# Substitutions in a minibinder against a Neisseriales MGMT family protein

The target was an MGMT family protein from Neisseriales.

Target sequence: MVSAATIKEAVYLVVAAIPSGHVMTYGDIAAMAGWPGRARMVGQLLGSLPEDTQLPWWRVVNAGRTISRRGLTGHDDLQRLILVEEGVTFETNHKIPLRYFYRPASVG

Starting binder sequence: NREEEEEEFVRYFVRLIREIRRLDDDDDEEFERLLRELERLLRFLERNPRARRYQAPAERLYERVKRRLERR

The predicted pose of the binder on its target:
């Protein structure tokens, strides 16, 4: 039986590994952590991070390769600008190009 | 009003990032000014738990700007 604490630890390790200038989707994080199909769970875990977290939560984006824009104003803009400062370029349709997506399984 | 303070913080941080993006590598005075503004931002975060989740990205930005100045 796998506990919620084990899932949380795996997700945190994946997120911690995202380098500056790169992003991952919630779904990619879930799959890499060993829990494919659990994107919503990843979102809930990241939403409950301690306020003083050192995890790079701003590098996590939705499946449409966008930051959420559901009525959030300043905070969405801030996340976008933090990513821009790390070297990410947003397309005019607010999507992040695939070249910024972190692909840690480059063994072959 | 704590919600208004958080909103003001977010706008201030957005403004600083935009100014850093416009920063000319030859403008030492502007580098020093922006580093002082980032230090002020970091002190605000230490006192305001509602915005503290931005501590890590603010610290990383500060270190990046500082390294940019030192490399010139």
């Amino acid at each position: 039986m796998v506990s919620a604490a084990t899932i949380k630890e795996a997700v945190y390790l994946v997120v911690a590994a995202i380098p500056s200038g790169h992003v991952m989707t919630y779904g990619d994080i879930a799959a890499m952590a060993g829990w494919p199909g659990r994107a919503r769970m990843v979102g809930q875990l990241l939403g409950s991070l301690p306020e003083d977290t050192q995890l790079p939560w701003w590098r996590v984006v939705n499946a449409g390769r966008t930051i959420s824009r559901r009525g959030l104003t300043g905070h969405d803009d801030l996340q976008r600008l933090i990513l821009v400062e790390e070297g990410v370029t947003f397309e005019t349709n607010h999507k992040i190009p695939l070249r910024y997506f972190y692909r840690p399984a480059s063994v072959g | 009003n704590r919600e208004e303070e958080e909103e003001e913080f977010v706008r201030y941080f957005v403004r600083l990032i935009r100014e850093i993006r416009r920063l000319d590598d030859d403008d030492d005075e502007e580098f020093e000014r922006l580093l002082r503004e980032l230090e002020r931002l970091l002190r605000f975060l230490e006192r305001n738990p509602r915005a503290r989740r931005y501590q890590a990205p603010a610290e990383r930005l500060y270190e990046r700007v500082k390294r940019r100045l030192e490399r010139r």

All structures and binding effects described here were predicted by computation, and none was measured.

## Arg18 to Tyr and Pro49 to Asn

In the starting binder, the initial reference, Arg18 on helix 1 formed a salt bridge with target Asp77, lay against Leu81 and sat near the like-charged Arg80. Binder Pro49, on helix 3, grazed target Glu51. The two substitutions together were predicted to be probably unfavorable to binding and were not kept. Tyr18 retained only the Leu81 contact, while Asn49 still grazed Glu51. Losing the salt bridge may have outweighed any relief from charge repulsion.

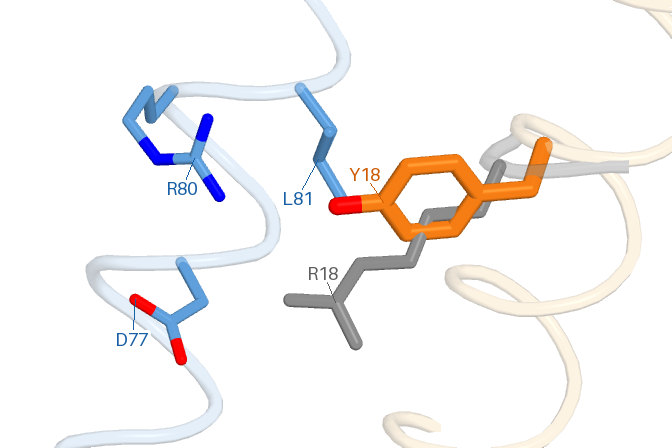
Arg18 to Tyr, with the old side chain in gray, the new one in orange and target Asp77, Arg80 and Leu81 in blue. Here and below, any dashes link polar atoms that lie close in one sampled model; the text goes by what most predictions agree on, which may be fewer bonds.

## Ile17 to Phe and Leu61 to Lys

Binder Ile17, on helix 1, touched target Leu81 and Glu85, and binder Leu61, on helix 3, also met Glu85. Applied to the reference, the pair strongly disfavored predicted binding and was dropped. The binder could not be placed reliably. A bulky ring or a new charge may have disrupted the packing around Glu85.

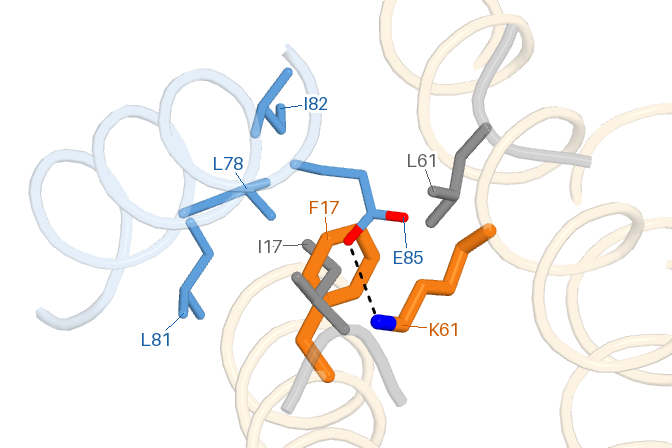
Ile17 to Phe and Leu61 to Lys, with target Leu78, Leu81, Ile82 and Glu85.

## Arg60 to Tyr

Arg60, on binder helix 3, rested against target Trp58, close to the positive charge of target Arg59. When Tyr was introduced, the modelled complex was far weaker, so Arg stayed. No dependable arrangement emerged to explain this, but removing a like-charge pairing was evidently not enough to help.

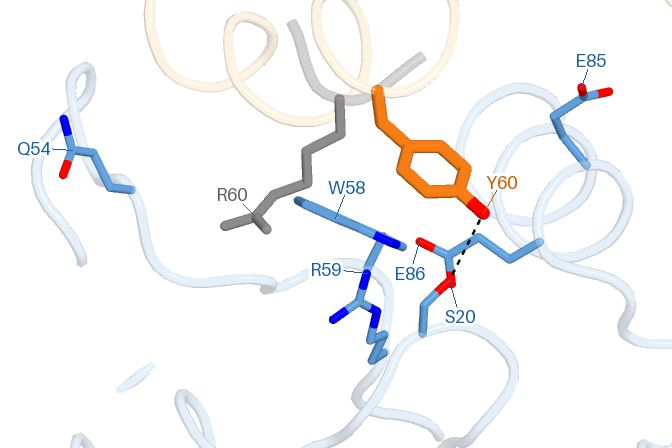
Arg60 to Tyr, with target residues including Trp58, Arg59 and Glu86.

## Val14 to Ser

Val14, on binder helix 1, contacted target Asp77, Leu78 and Leu81. In this binder, Ser greatly boosted predicted binding, and the design became the reference. Ser14 only brushed the two leucines, so its own contacts did not explain the gain. A smaller side chain may have let the helix settle better against the target.

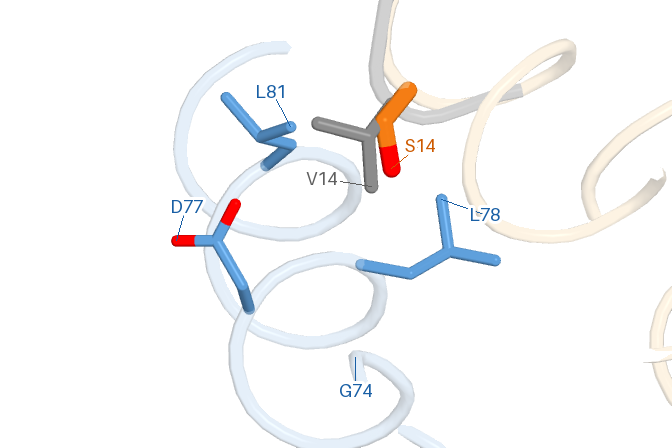
Val14 to Ser, with target Gly74, Asp77, Leu78 and Leu81.

## Phe13 to Val and Arg52 to Gln

Binder Phe13, on helix 1, lay against target Leu78, while binder Arg52, on helix 3, met Glu51 and Asp52 in a target loop. The substitutions appeared to impair computed binding severely and were discarded. The binder's position became uncertain. Reduced hydrophobic cover of Leu78 and lost positive charge beside the acidic loop were both plausible causes.

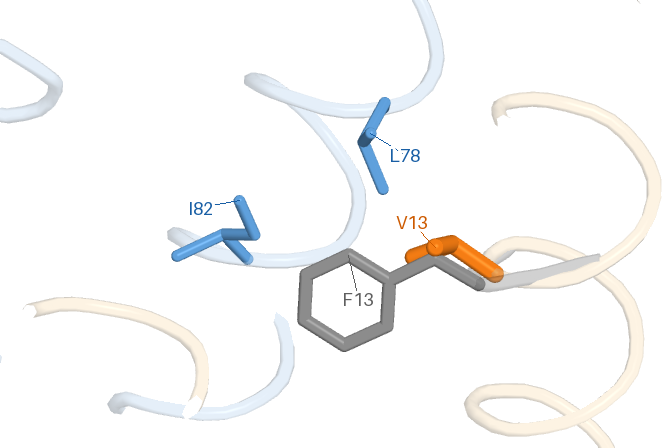
Phe13 to Val laid onto the reference pose, with target Leu78 and Ile82.

## Phe13 to Leu

This design changed only binder Phe13, the ring against target Leu78. With Leu there, the modelled association seemed to deteriorate sharply, and Phe was retained. Leu13 still reached Leu78, but binder Glu6 lost its hydrogen bond and packing with target His75, and binder Arg53 no longer lay against target Trp57. The larger ring may have held the binder at an angle that supported these other contacts.

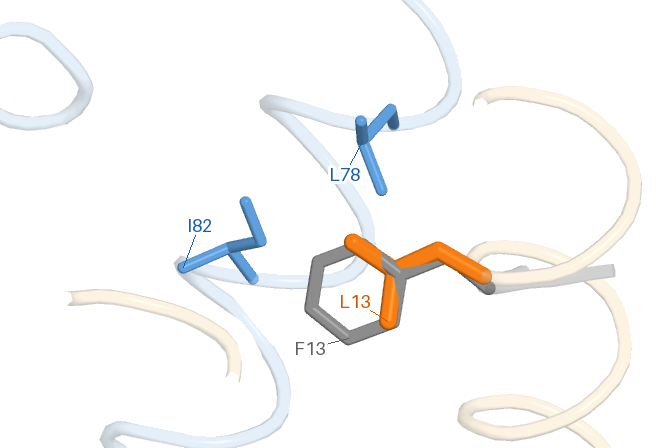
Phe13 to Leu, with target Leu78 and Ile82.

## Arg21 to Gln

Arg21, on binder helix 1, leaned on target Val84. Placed in the reference, Gln seemed inconsequential for predicted binding and was not adopted. It made glancing contact with target Leu81, Val84 and Glu85, suggesting that neither a positive charge nor close packing was essential here.

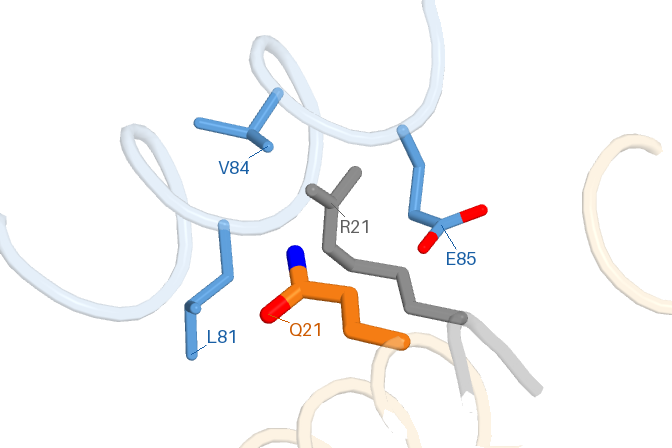
Arg21 to Gln, with target Leu81, Val84 and Glu85.

## Arg52 to Asn and Ala56 to Thr

On binder helix 3, Arg52 touched target Glu51 and Asp52, and Ala56 touched target Gln54 and Trp58. Applied together, the substitutions disfavored computed binding, and the reference stood. Asn52 kept only Glu51. Thr56 stayed against Trp58 and traded Gln54 for a hydrogen bond to the backbone of target Thr53. That bond may not have repaid the loss of a long, positive side chain beside the acidic loop.

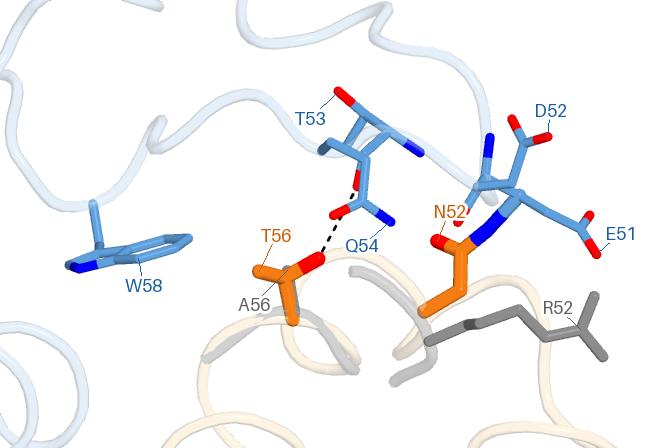
Arg52 to Asn and Ala56 to Thr, with target Glu51, Asp52, Thr53, Gln54 and Trp58.

## Ala56 to Tyr and Arg64 to Ile

Binder Ala56 sat against target Gln54 and Trp58, and Arg64, farther along helix 3, formed a salt bridge with target Glu85. When both substitutions were introduced, the predicted complex was far weaker, and neither was kept. No reliable binding geometry was found. Ile could not form the salt bridge, and Tyr may have been too large for its site.

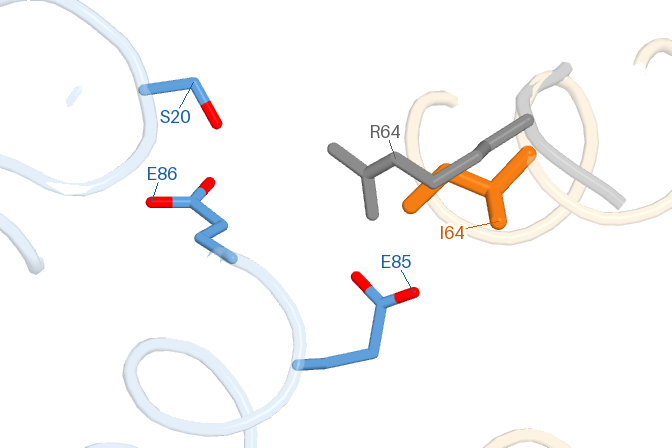
Arg64 to Ile laid onto the reference pose, with target Ser20, Glu85 and Glu86.

## Arg21 to Asp

This substitution reversed the charge of binder Arg21, which contacted target Val84. In this binder, Asp greatly reduced predicted binding and was rejected. Asp21 made no lasting target contact, and the hydrogen bond from binder Glu6 to target His75 disappeared. Since neutral Gln had been tolerated, repulsion from nearby target Glu85 was a likelier cause than the removal of Arg.

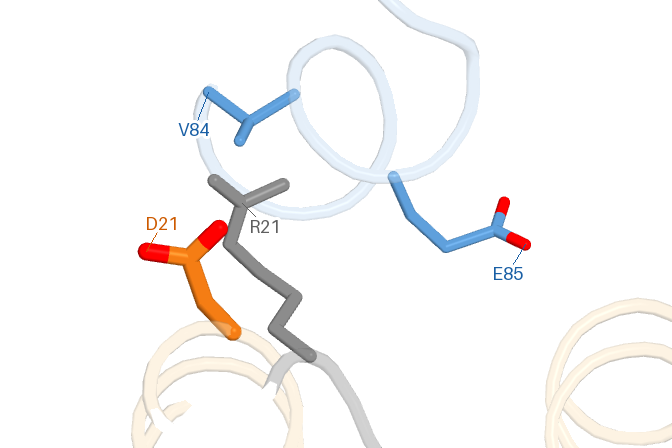
Arg21 to Asp, with target Val84 and Glu85.

## Pro57 to Met

Pro57, on binder helix 3, nestled against target Trp58 and Ile82. Met appeared to impair modelled binding severely, so Pro remained. Met57 kept those partners and also reached target Trp57 and Leu78, but packing was lost between binder Arg53 and target Trp57, and between binder Tyr54 and target Ile82. The longer side chain probably gained its contacts by displacing its neighbors.

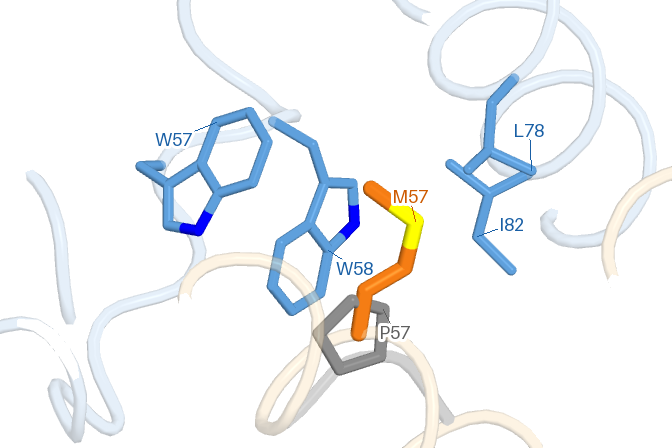
Pro57 to Met, with target Trp57, Trp58, Leu78 and Ile82.

## Ser14 to Val and Arg64 to Lys

Binder Ser14 skimmed target Leu78 and Leu81, and binder Arg64 paired with target Glu85. With these substitutions, the predicted association seemed to deteriorate greatly, leaving the reference unchanged. Val14 pressed against both leucines, and binder Arg21 lost target Val84. Lys64 preserved the salt bridge and added a hydrogen bond to the Glu85 backbone. Val14 was the likelier cause, because the earlier single substitution had strongly favored Ser.

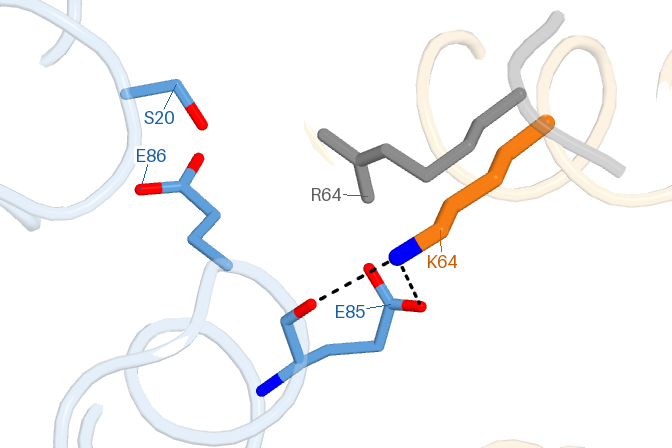
Arg64 to Lys, with target Ser20, Glu85 and Glu86.

## Ile17 to Arg

In the reference, binder Ile17 lay among target Leu81, Ile82 and Glu85. Arg in its place seemed highly unfavorable to computed binding and was not carried forward. The complex had no trustworthy arrangement. Although Arg might have paired with Glu85, a long, charged side chain probably suited the hydrophobic Leu81 and Ile82 poorly.

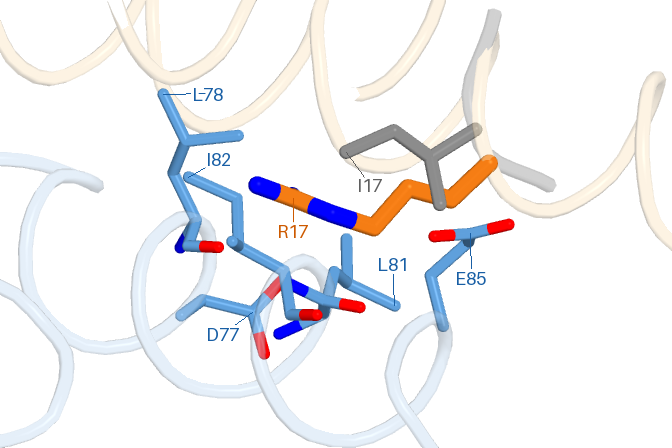
Ile17 to Arg laid onto the reference pose, with target residues including Leu81, Ile82 and Glu85.

## Val10 to Ile

Val10, on binder helix 1, fitted against target Gly74, His75 and Leu78. Applied to the reference, Ile disfavored predicted binding, and Val stayed. Ile10 touched the same residues, but binder Glu6 lost its hold on target His75, and binder Arg52 lost target Asp52. The extra carbon may have nudged the binder away from an already snug site.

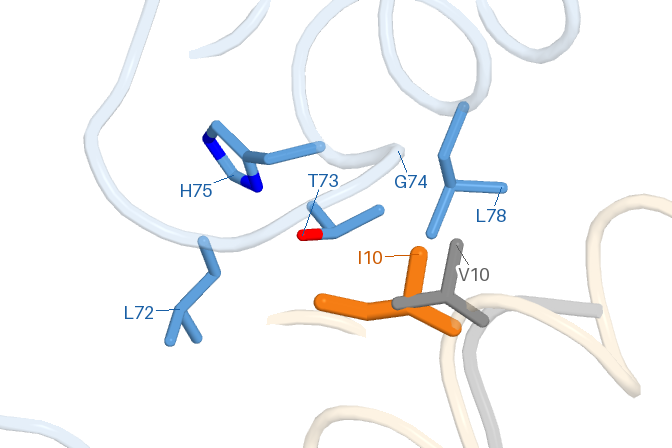
Val10 to Ile, with target residues including Gly74, His75 and Leu78.

## Pro57 to Gly

This design removed the ring that binder Pro57 set against target Trp58 and Ile82. When Gly was introduced, the computed complex was far weaker, and the design was set aside. Its contacts could not be assigned with confidence. Gly offered no side chain for packing and more backbone freedom, either of which could have mattered.

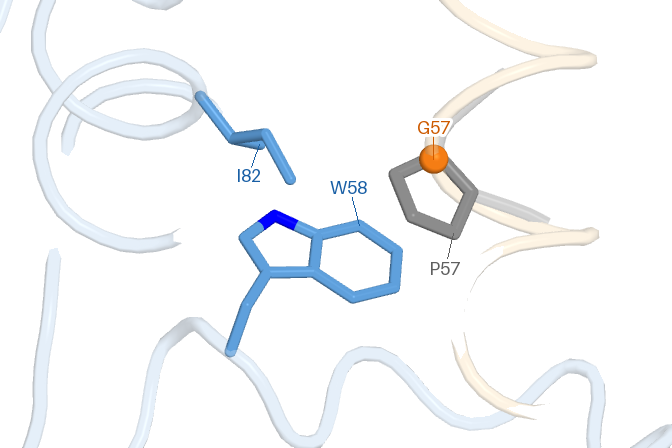
Pro57 to Gly laid onto the reference pose, with target Trp58 and Ile82.

## Tyr54 to Val and Ala56 to Val

Tyr54, on binder helix 3, contacted target Trp57, His75, Leu78 and Ile82 and hydrogen-bonded to His75. Binder Ala56 met target Gln54 and Trp58. In this binder, the two valines greatly reduced predicted binding and were dropped. The binder found no well-defined position. Val could match neither the reach nor the hydroxyl of Tyr54, which made that loss a likely cause, although it was not tested alone.

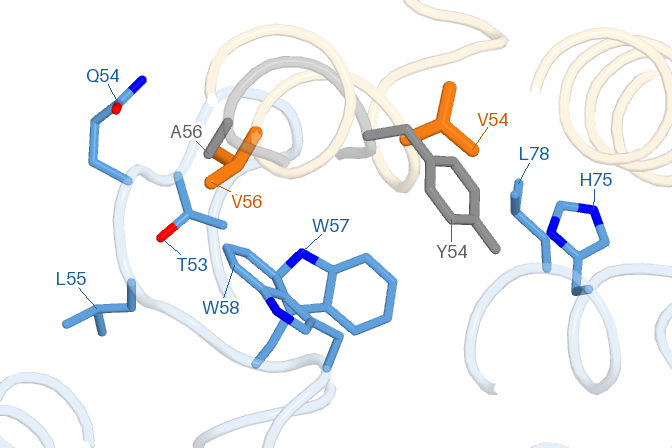
Tyr54 to Val and Ala56 to Val laid onto the reference pose, with target residues including Gln54, Trp57, Trp58, His75 and Leu78.

## Glu59 to Ile and Arg64 to Tyr

On binder helix 3, Glu59 lightly touched target Gln54, and Arg64 made the salt bridge to target Glu85. The pair appeared to impair modelled binding severely, and the reference was retained. No dependable structure was available to inspect. Loss of the salt bridge was a plausible reason, though an effect of Ile59 could not be excluded.

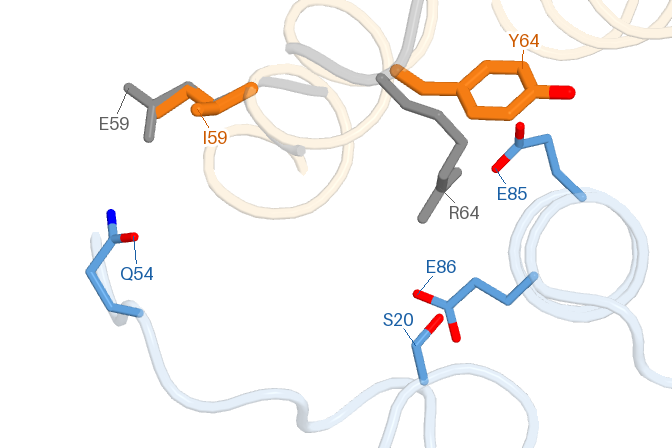
Glu59 to Ile and Arg64 to Tyr laid onto the reference pose, with target Ser20, Gln54, Glu85 and Glu86.

## Ala56 to Ile and Arg64 to Lys

Binder Ala56 presented a methyl group to target Gln54 and Trp58, while binder Arg64 paired with target Glu85. With these substitutions, the predicted association seemed to improve, and the design became the reference. Ile56 met the same partners, and Lys64 kept the salt bridge while hydrogen-bonding to the Glu85 backbone. Binder Arg60 no longer rested on Trp58. Fuller hydrophobic cover of Trp58 by Ile, the backbone bond, or both may have helped.

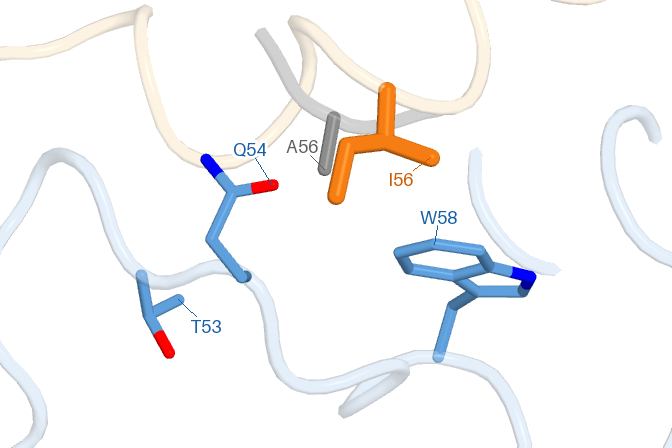
Ala56 to Ile, with target Thr53, Gln54 and Trp58.

## The design with Ser14, Ile56 and Lys64

The best design carried Val14 to Ser, Ala56 to Ile and Arg64 to Lys. It was predicted to bind far better than the starting binder, and its interface was modelled with confidence.

Final binder sequence: NREEEEEEFVRYFSRLIREIRRLDDDDDEEFERLLRELERLLRFLERNPRARRYQIPAERLYEKVKRRLERR

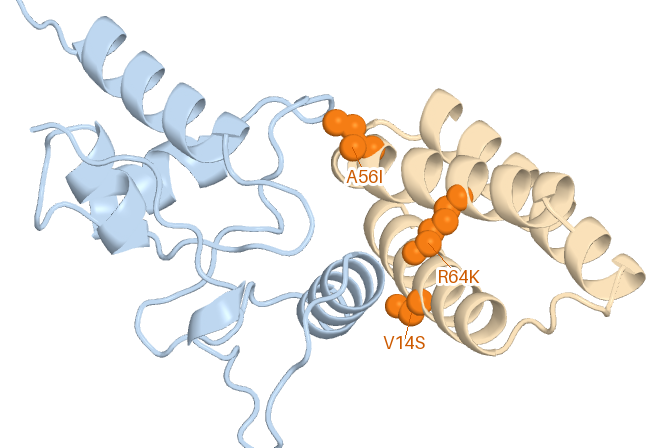
The whole final complex, with the target in pale blue, the binder in pale orange and the side chains changed from the start as orange spheres.

## What the predictions favored for this target

Binder helix 1 lay along the target surface from Gly74 to Glu85, where the predictions favored closely sized hydrophobic side chains. Val10 did better than Ile, Phe13 far better than Leu, and Ile17 far better than Arg. Between them, position 14 strongly favored the small Ser over Val. Binder Arg18 and its salt bridge to target Asp77 were probably worth keeping, while binder position 21 accepted Arg or Gln but not the acidic Asp.

On helix 3, the favored design set the aromatic Tyr54 and compact Pro57 against the patch formed by target Trp57, Trp58, Leu78 and Ile82. Binder Arg53, never varied, made backbone hydrogen bonds with target Glu51 and Trp57, and binder Leu61 lay against target Glu85. Positive side chains met the target's acids: binder Arg52 touched Asp52, and binder Arg60 and Lys64 formed salt bridges with Glu86 and Glu85, respectively. Ile56 and Lys64 were supported only as a pair, and the evidence for Arg52, Tyr54 and Leu61 also came from double substitutions.

The predictions argued against extra bulk at binder positions 10 and 57, stripping position 57 to Gly, and replacing the positive residues of helix 3 with neutral ones. Added contact at one position was a poor guide, because several designs kept or extended their local packing while losing contacts elsewhere and falling in predicted binding.